Mutations in a minibinder designed against the toxin RelE

The target is the addiction module toxin RelE from Acidobacteriota, possibly one domain of the full protein.

Target sequence: MPPPLKPVIWLGDSLRELKTFPAAVQDEMGFAIYLAQCRQKHVSAKPLKGLGAGVLEVVSDHRAGTFRAVYTVRFADRVYVLHAFQKKSETGVATPKADIDLIAQRLKQAAALNAQKG

Starting binder sequence: ELVLSEIVRILFEDDEVLFEAELGDDYEIFIHIVRINETFLAARVLMRRKGSDGEPRIVGVVRIRGPLDEDNAFELAKEVLSRTSDKIREFR

Predicted complex (target, then binder):
Amino acid sequence: MPPPLKPVIWLGDSLRELKTFPAAVQDEMGFAIYLAQCRQKHVSAKPLKGLGAGVLEVVSDHRAGTFRAVYTVRFADRVYVLHAFQKKSETGVATPKADIDLIAQRLKQAAALNAQKG
Amino acid sequence: ELVLSEIVRILFEDDEVLFEAELGDDYEIFIHIVRINETFLAARVLMRRKGSDGEPRIVGVVRIRGPLDEDNAFELAKEVLSRTSDKIREFR
């Protein structure tokens, strides 16, 4: 019997935000999250520094802008999607402070939820 | 080109299907297809040697165009096998 896919828990408005992205972006991010559910890593996923191990960011470049999704791989049995957002077309690869702060807040929520459910 | 030697079980749900089958005399193969959005499905292919106690290992993961329903599930599995055939051969 194959191992089950990790369930996905969408925190805050992350699912609603992702659904506003262009279809091609939603597709790429959905596949990245699916790979995490399989305990695999999307080729474009990179660790998000400053938040400990097991937090990944996938970046999807599109004509409409650059989109990002941040999710966890640190938990054995669940994937938590912490944030999905569009980075404005400005220079720099760093995630804006407001988005980092929200991600950190939701990472704490994910850890609490994960401890409750095992 | 790859042909399943025997389909042991097919489990169909609204958003997923699991094929459990045999590949040749020596391997079990699992093809798990899941709907990830309105247009696309994701599929993982897992294999293990028959008689093994271990969990099957992923040999390939692909994205394929939907829809997913009982009428096309077998054709989807054939497409998944076609796309992962090199990785299946390397596993063996």
């Amino acid at each position: 019997m194959p191992p089950p896919l990790k369930p996905v828990i969408w925190l805050g408005d992350s699912l609603r935000e992702l659904k506003t992205f262009p279809a091609a972006v939603q597709d790429e991010m959905g596949f990245a999250i699916y790979l995490a559910q399989c305990r695999q890593k999307h080729v474009s996923a990179k660790p998000l520094k400053g938040l400990g191990a097991g937090v990944l960011e996938v970046v999807s470049d599109h004509r409409a802008g650059t989109f990002r999704a941040v999710y966890t791989v640190r938990f054995a049995d669940r994937v938590y999607v912490l944030h999905a957002f569009q980075k404005k077309s400005e220079t720099g690869v760093a995630t804006p402070k407001a988005d980092i702060d929200l991600i950190a807040q939701r990472l704490k929520q994910a850890a609490a939820l994960n401890a409750q459910k095992g | 080109e790859l042909v399943l030697s025997e389909i042991v079980r097919i489990l169909f749900e609204d958003d997923e299907v699991l094929f459990e089958a045999e590949l040749g005399d020596d391997y079990e193969i699992f093809i798990h297809i899941v709907r990830i959005n309105e247009t696309f499905l994701a599929a993982r292919v897992l294999m293990r040697r028959k008689g093994s106690d271990g969990e099957p290992r992923i040999v390939g993961v692909v994205r394929i165009r939907g829809p997913l329903d009982e009428d096309n599930a077998f054709e989807l599995a054939k497409e998944v096998l076609s796309r992962t055939s090199d990785k299946i051969r390397e596993f063996r």

All structures and changes in binding described here are computed predictions, and none has been confirmed by measurement.

The first design puts lysine in place of the binder's Ile58 and comes out far behind the starting design in the prediction. Ile58, on the fifth strand, rests against the target's Cys38 and Gln40. A charged, flexible chain may suit that spot poorly, although the variant yields no reliable complex to inspect. The starting design remains the running best.

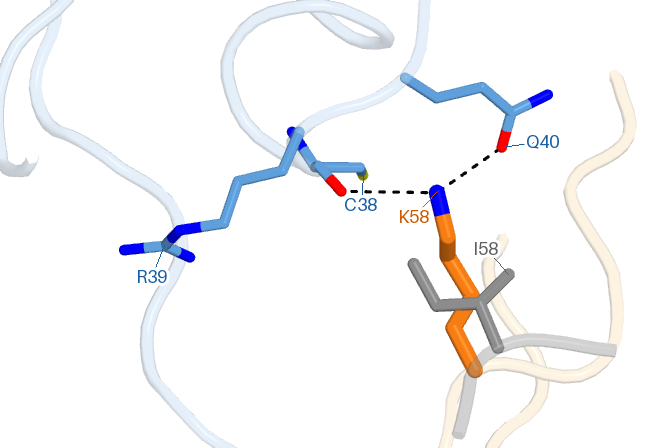
Lysine (orange, new) in place of Ile58 (gray, old), with the target's Cys38, Arg39 and Gln40 in blue. Throughout, dashed lines are the polar contacts of just the one model drawn; only those that persist from model to model count as bonds in the text.

With proline in place of Arg63, also on the fifth strand, the design comes out far ahead in the prediction and becomes the running best. Arginine hydrogen-bonds to the backbone of the target's Asp27 and touches Phe31, whereas proline keeps only the Phe31 contact. Nearby, the binder's Phe40 gains Phe31, and its Ile36 shifts from Phe31 to Gly30. Removing the long, charged side chain may let the sheet settle better against the target helix.

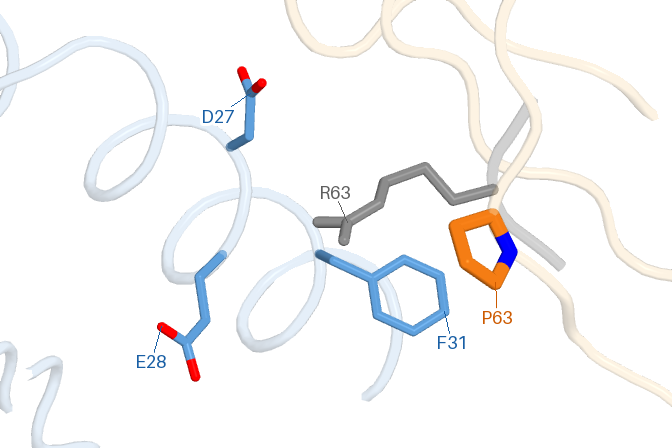
Proline in place of Arg63, beside the target's Asp27, Glu28 and Phe31.

Serine in place of Asn72 leaves the design level with the running best in the prediction. This position is on the binder's helix, where neither residue makes lasting contact with the target. The mutation is not kept.

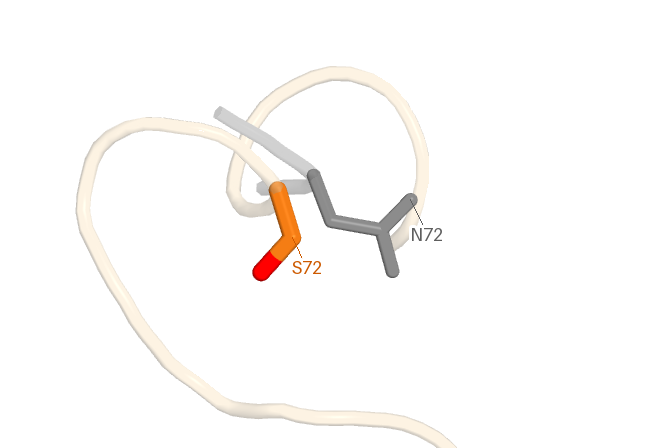
Serine in place of Asn72, with no target residue near enough to draw.

The next design combines tryptophan in place of Phe40 with valine in place of Leu46, both on the fourth strand, and comes out far behind in the prediction. Tryptophan gains a hydrogen bond to the target's Asp27 but gives up Phe31. The shorter valine reaches the target's Pro2 but no longer Pro3, and the binder's Arg44 loses its backbone hydrogen bond to Tyr34. Either loss of nonpolar contact could contribute, and both mutations are dropped.

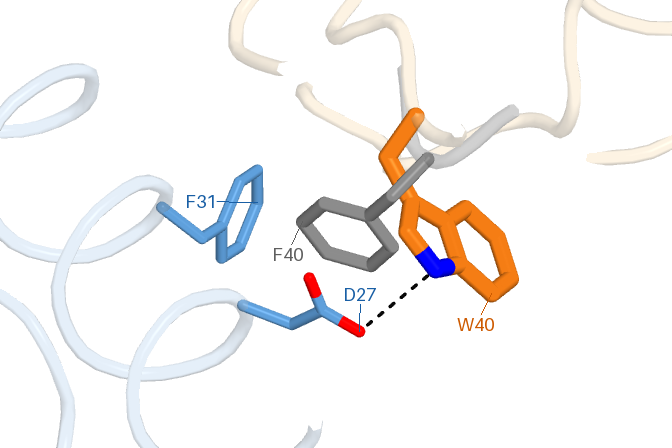
Tryptophan in place of Phe40, with the target's Asp27 and Phe31.

Tyrosine in place of Phe40, lysine in place of Leu46 and glutamine in place of Arg48 together put the design far behind in the prediction, and none is retained. The complex cannot be modelled with confidence. Arg48 only grazes the target's Met1, but Leu46 covers Pro2 and Pro3, so a charge on that nonpolar patch is one possible cause.

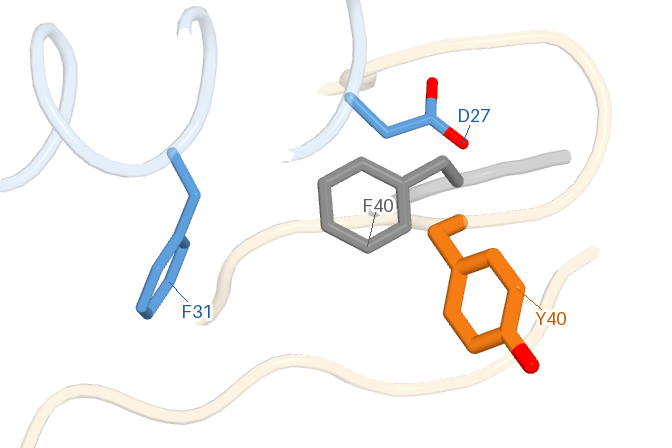
Tyrosine in place of Phe40, laid onto the earlier design's pose, with the target's Asp27 and Phe31.

A design with histidine in place of Arg44, glutamine in place of Glu55 and alanine in place of Pro63 comes out far behind in the prediction and is set aside. It gives no dependable binding arrangement. Of the residues replaced, Arg44 on the fourth strand does the most, lying against the target's Leu5 and Cys38 and hydrogen-bonding to the backbone of Pro3. Histidine may be too short for that role, though its effect is not isolated.

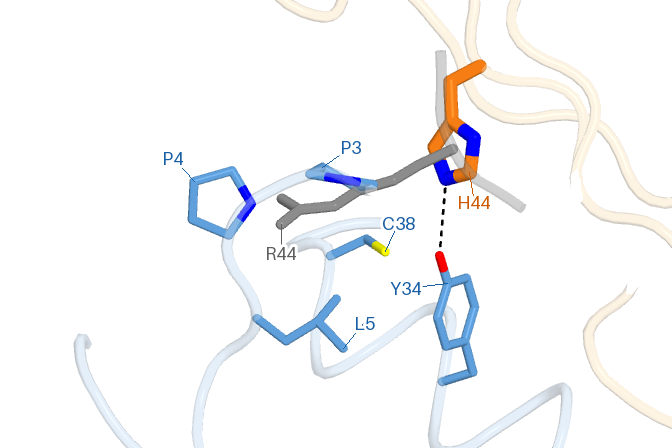
Histidine in place of Arg44, with the target's Pro3, Pro4, Leu5, Tyr34 and Cys38.

Phenylalanine in place of the binder's Leu18, histidine in place of Phe30 and asparagine in place of Ile36 also leave the design far behind in the prediction. On the second strand, Phe18 adds the target's Met1 to the existing Pro2 contact. On the third, His30 loses both of those partners, and Asn36 only brushes the Gly30 and Tyr34 that isoleucine sat against. Polar side chains probably cover these nonpolar surfaces poorly, and the running best stands.

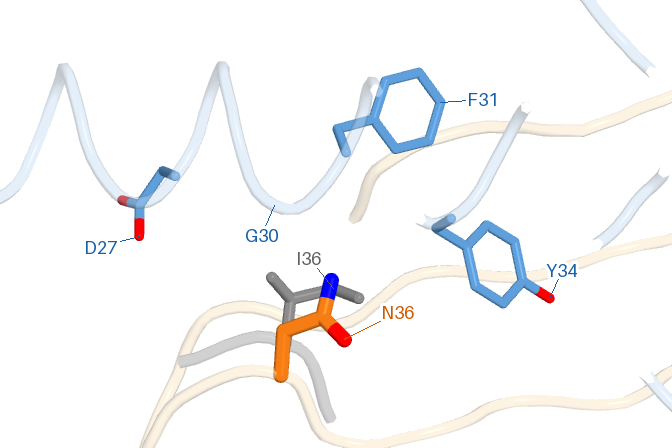
Asparagine in place of Ile36, with the target's Asp27, Gly30, Phe31 and Tyr34.

Pairing isoleucine in place of Ala43 with aspartate in place of Glu55 gives a design that comes out far behind in the prediction and is discarded. Ala43 on the fourth strand hardly meets the target's Tyr34, and Glu55 in a loop hardly meets Pro3. These faint contacts do not explain the result, and the variant's placement on the target is uncertain.

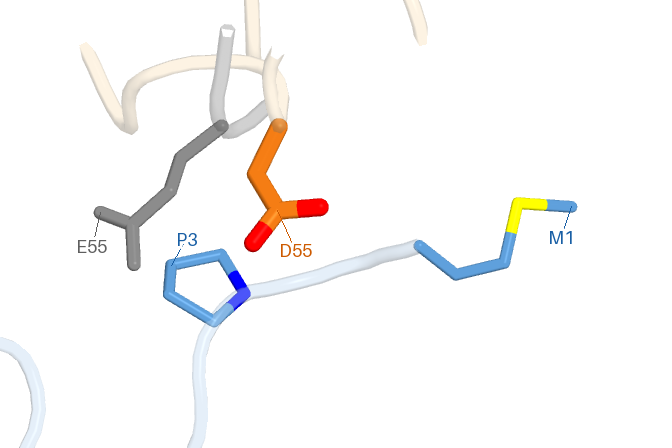
Aspartate in place of Glu55, with the target's Met1 and Pro3.

With methionine in place of Arg65, the design comes out far behind the running best in the prediction. Arg65, on the fifth strand, forms a salt bridge with the target's Asp27, while the uncharged methionine makes no stable contact. Because this is the only mutation, it points to the charge pair as an important part of the interface, and arginine stays.

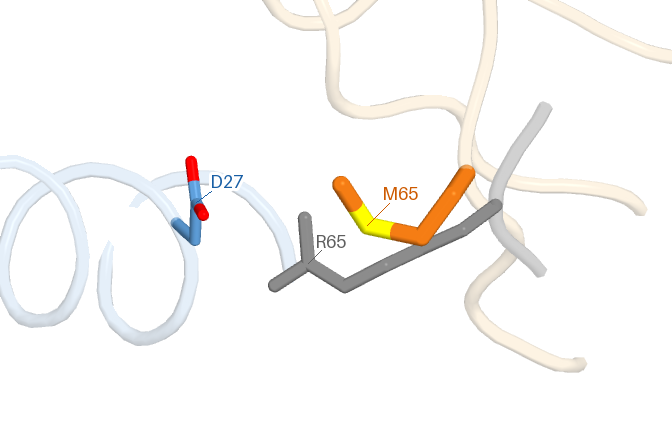
Methionine in place of Arg65, with the target's Asp27.

The next design has tryptophan in place of Phe30, isoleucine in place of Val61 and arginine in place of Ser82. It comes out ahead in the prediction and becomes the running best with all three. Trp30 meets the target's Met1 and Pro2 just as phenylalanine does, and position 82 on the binder's helix stays clear of the target. On the fifth strand, Ile61 keeps valine's contacts with the target's Phe31, Tyr34 and Leu35 and extends to Cys38 and Gln40. Fuller packing there is a plausible source of the gain, but the mutations are not separated.

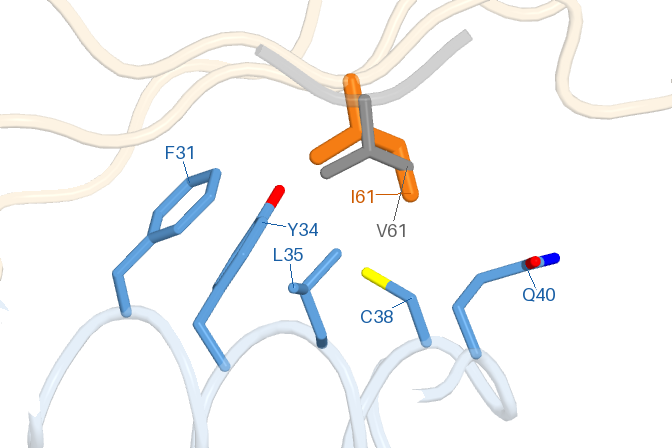
Isoleucine in place of Val61, with the target's Phe31, Tyr34, Leu35, Cys38 and Gln40.

Arginine in place of Phe40 comes out behind in the prediction and is not adopted. It stays against the target's Asp27 without forming a salt bridge and, like tryptophan earlier, loses Phe31. The binder's Asn37 also loses a hydrogen bond to Gln26. Contact with the Phe31 ring appears to matter more here than a positive charge near Asp27.

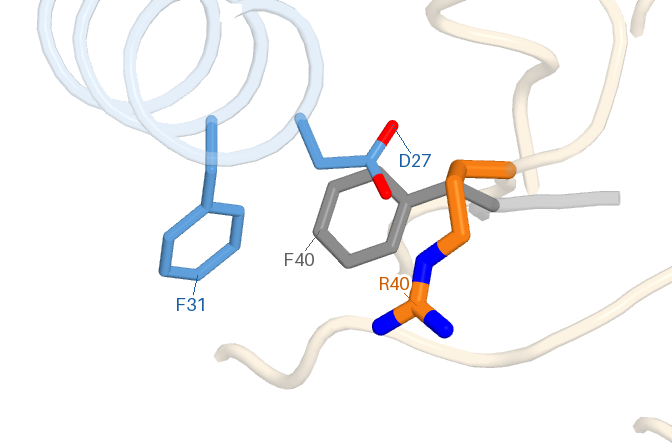
Arginine in place of Phe40, with the target's Asp27 and Phe31.

Aspartate in place of Glu75 makes no real difference in the prediction, so glutamate stays. The mutation preserves the charge at a position on the binder's helix that does not engage the target.

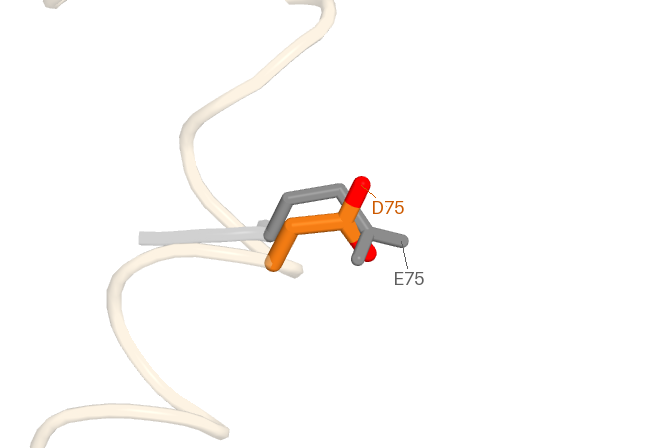
Aspartate in place of Glu75, with no target residue within drawing range.

Alanine in place of Pro63, this time alone, comes out even with the running best in the prediction. Both residues touch the target's Phe31, which suggests that the earlier gain at this position reflects the removal of arginine more than any property of the proline ring. Proline is retained.

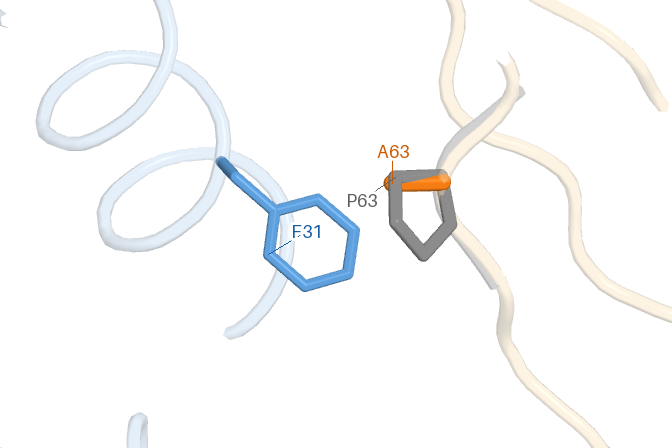
Alanine in place of Pro63, with the target's Phe31.

Tryptophan in place of His32, asparagine in place of Ile36 and phenylalanine in place of Pro56 produce a design that comes out far behind in the prediction and is dropped. No trustworthy complex emerges. His32 on the third strand normally rests on the target's Leu5, and Pro56 in a loop skims Met1, Pro2 and Pro3. Larger rings could crowd these sites, or Asn36 could weaken the packing on Gly30 and Tyr34, but the causes cannot be separated.

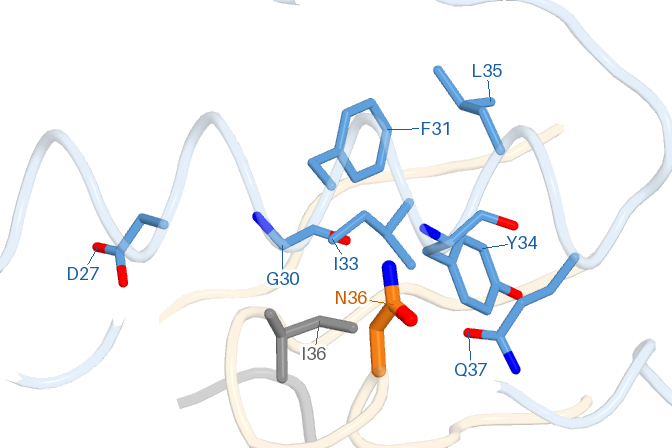
Asparagine in place of Ile36, laid onto the earlier design's pose, with target residues including Gly30, Phe31 and Tyr34.

With tryptophan in place of Asn37 and glycine in place of Ala42, the design comes out ahead in the prediction and takes over as the running best. Asn37, on the third strand, hydrogen-bonds to the target's Gln26 and Asp27. Tryptophan lies against both, bonds to the Gln26 backbone and reaches the target's Trp10, Leu15, Leu18 and Gly30. Gly42, on the fourth strand, gives up most of alanine's contact with Phe31 and Tyr34, while the binder's Ile36 regains Phe31. Burial of the large indole ring is the likelier source of the gain, although neither mutation is tested alone.

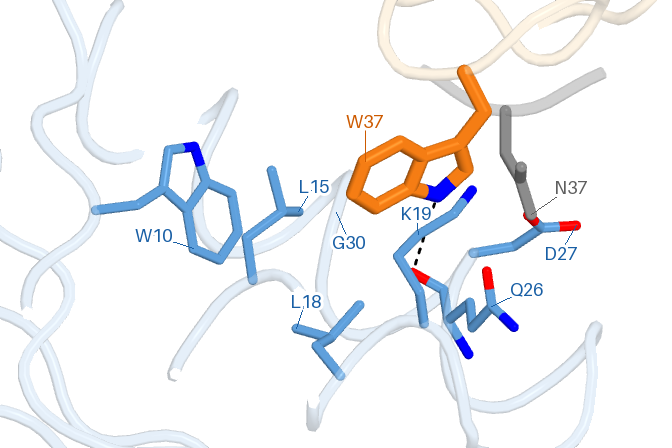
Tryptophan in place of Asn37, with the target's Trp10, Leu15, Leu18, Lys19, Gln26, Asp27 and Gly30.

Glutamate in place of Val34, leucine in place of Ala43 and lysine in place of Arg44 leave the design far behind in the prediction, and none is carried forward. On the third strand, Glu34 trades packing against the target's Tyr34 for a hydrogen bond to it, while Leu43 makes no lasting target contact. Lys44 keeps the positive charge but loses the hydrogen bonds to the target's Pro3 and Tyr34. As with histidine, this hints that arginine's reach and guanidinium group matter, though the other mutations may share the cost.

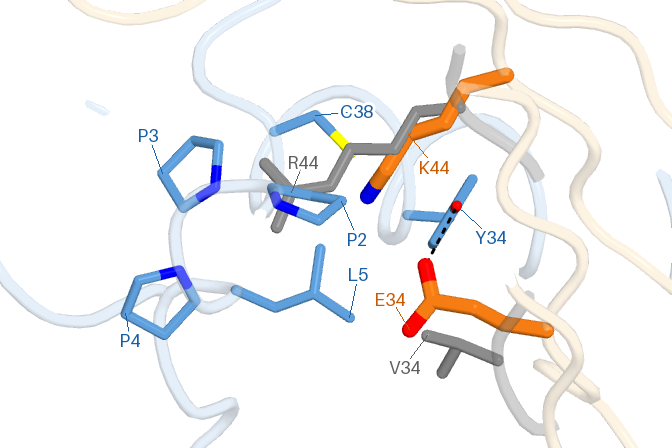
Lysine in place of Arg44 and glutamate in place of Val34, with target residues including Pro3, Leu5, Tyr34 and Cys38.

On its own, tyrosine in place of Phe40 comes out level in the prediction and is not kept. Unlike tryptophan and arginine, it preserves contact with the target's Phe31, and its added hydrogen bond to the Asp27 backbone brings no evident benefit. The earlier loss involving tyrosine therefore more likely arises from Lys46 or Gln48.

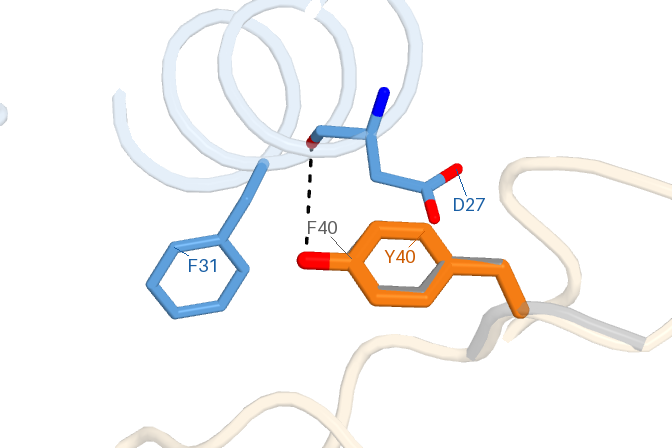
Tyrosine in place of Phe40, with the target's Asp27 and Phe31.

Aspartate in place of Glu55, now unaccompanied, leaves the prediction essentially unchanged, and glutamate remains. Neither loop residue holds a contact with the target. This makes Ile43 the likelier cause of the earlier paired loss, perhaps by crowding the binder's own fold.

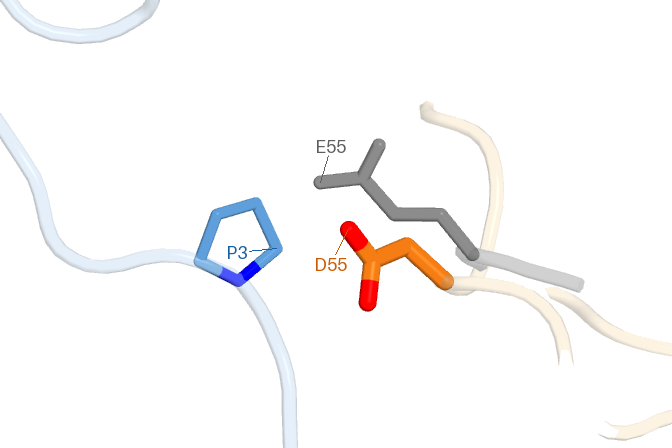
Aspartate in place of Glu55, with the target's Pro3.

Phenylalanine in place of Trp30 comes out neither ahead nor behind in the prediction, so tryptophan stays. The smaller ring keeps the target's Pro2 and lets go of Met1. Either ring seems adequate, which supports Ile61 as the source of their shared gain without excluding Arg82.

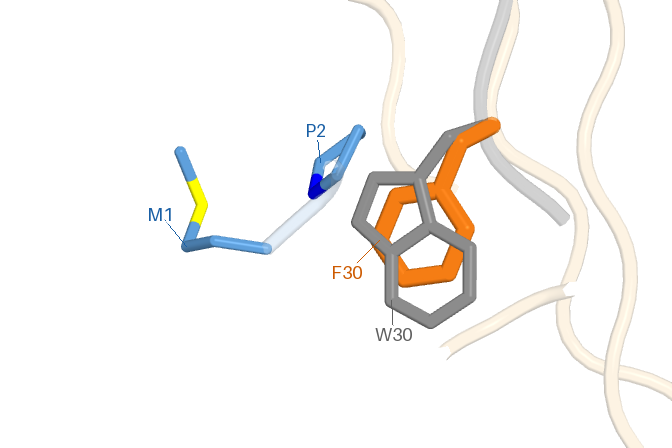
Phenylalanine in place of Trp30, with the target's Met1 and Pro2.

The best design overall carries Trp30, Trp37, Gly42, Ile61, Pro63 and Arg82. It comes out far ahead of the starting design in the prediction, and its interface is modelled with confidence.

Final binder sequence: ELVLSEIVRILFEDDEVLFEAELGDDYEIWIHIVRIWETFLGARVLMRRKGSDGEPRIVGIVPIRGPLDEDNAFELAKEVLRRTSDKIREFR

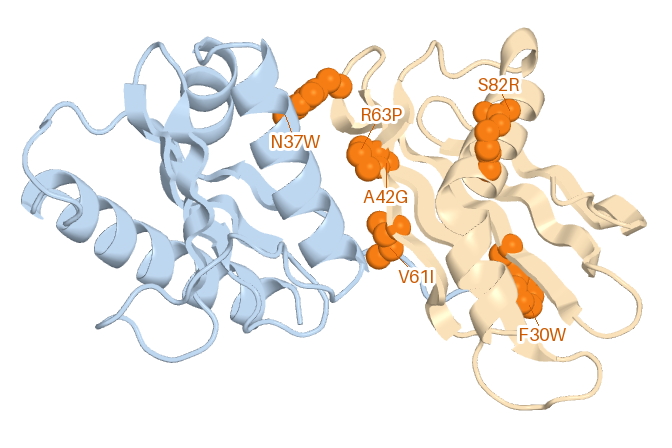
The final complex, with the target in pale blue, the binder in pale orange and side chains that differ from the start as orange spheres.

Against this target, the predictions favor a largely nonpolar sheet face laid along the helix bearing Phe31 and Tyr34. On the binder, that means aliphatic residues at 34, 36, 58 and 61, phenylalanine or tyrosine at 40, and proline or alanine at 63. Tryptophan at 37, seen only alongside Gly42, extends the interface to the target's Trp10, Leu15 and Leu18. The target's N-terminal loop is covered by the binder's Leu18, His32, Leu46 and a phenylalanine or tryptophan at 30. The favored polar anchors are Arg65, paired with the target's Asp27, and probably Arg44, bonded to the backbone of Pro3.

The predictions disfavor lysine at 58, arginine at 40 or 63, and loss of the charge at 65. With less certainty, since these mutations appear only in combinations, they also argue against tryptophan at 40, bulkier residues at 43, and polar or charged replacements at 30, 34, 36 and 46. In these designs, a new hydrogen bond does not appear to make up for lost nonpolar packing.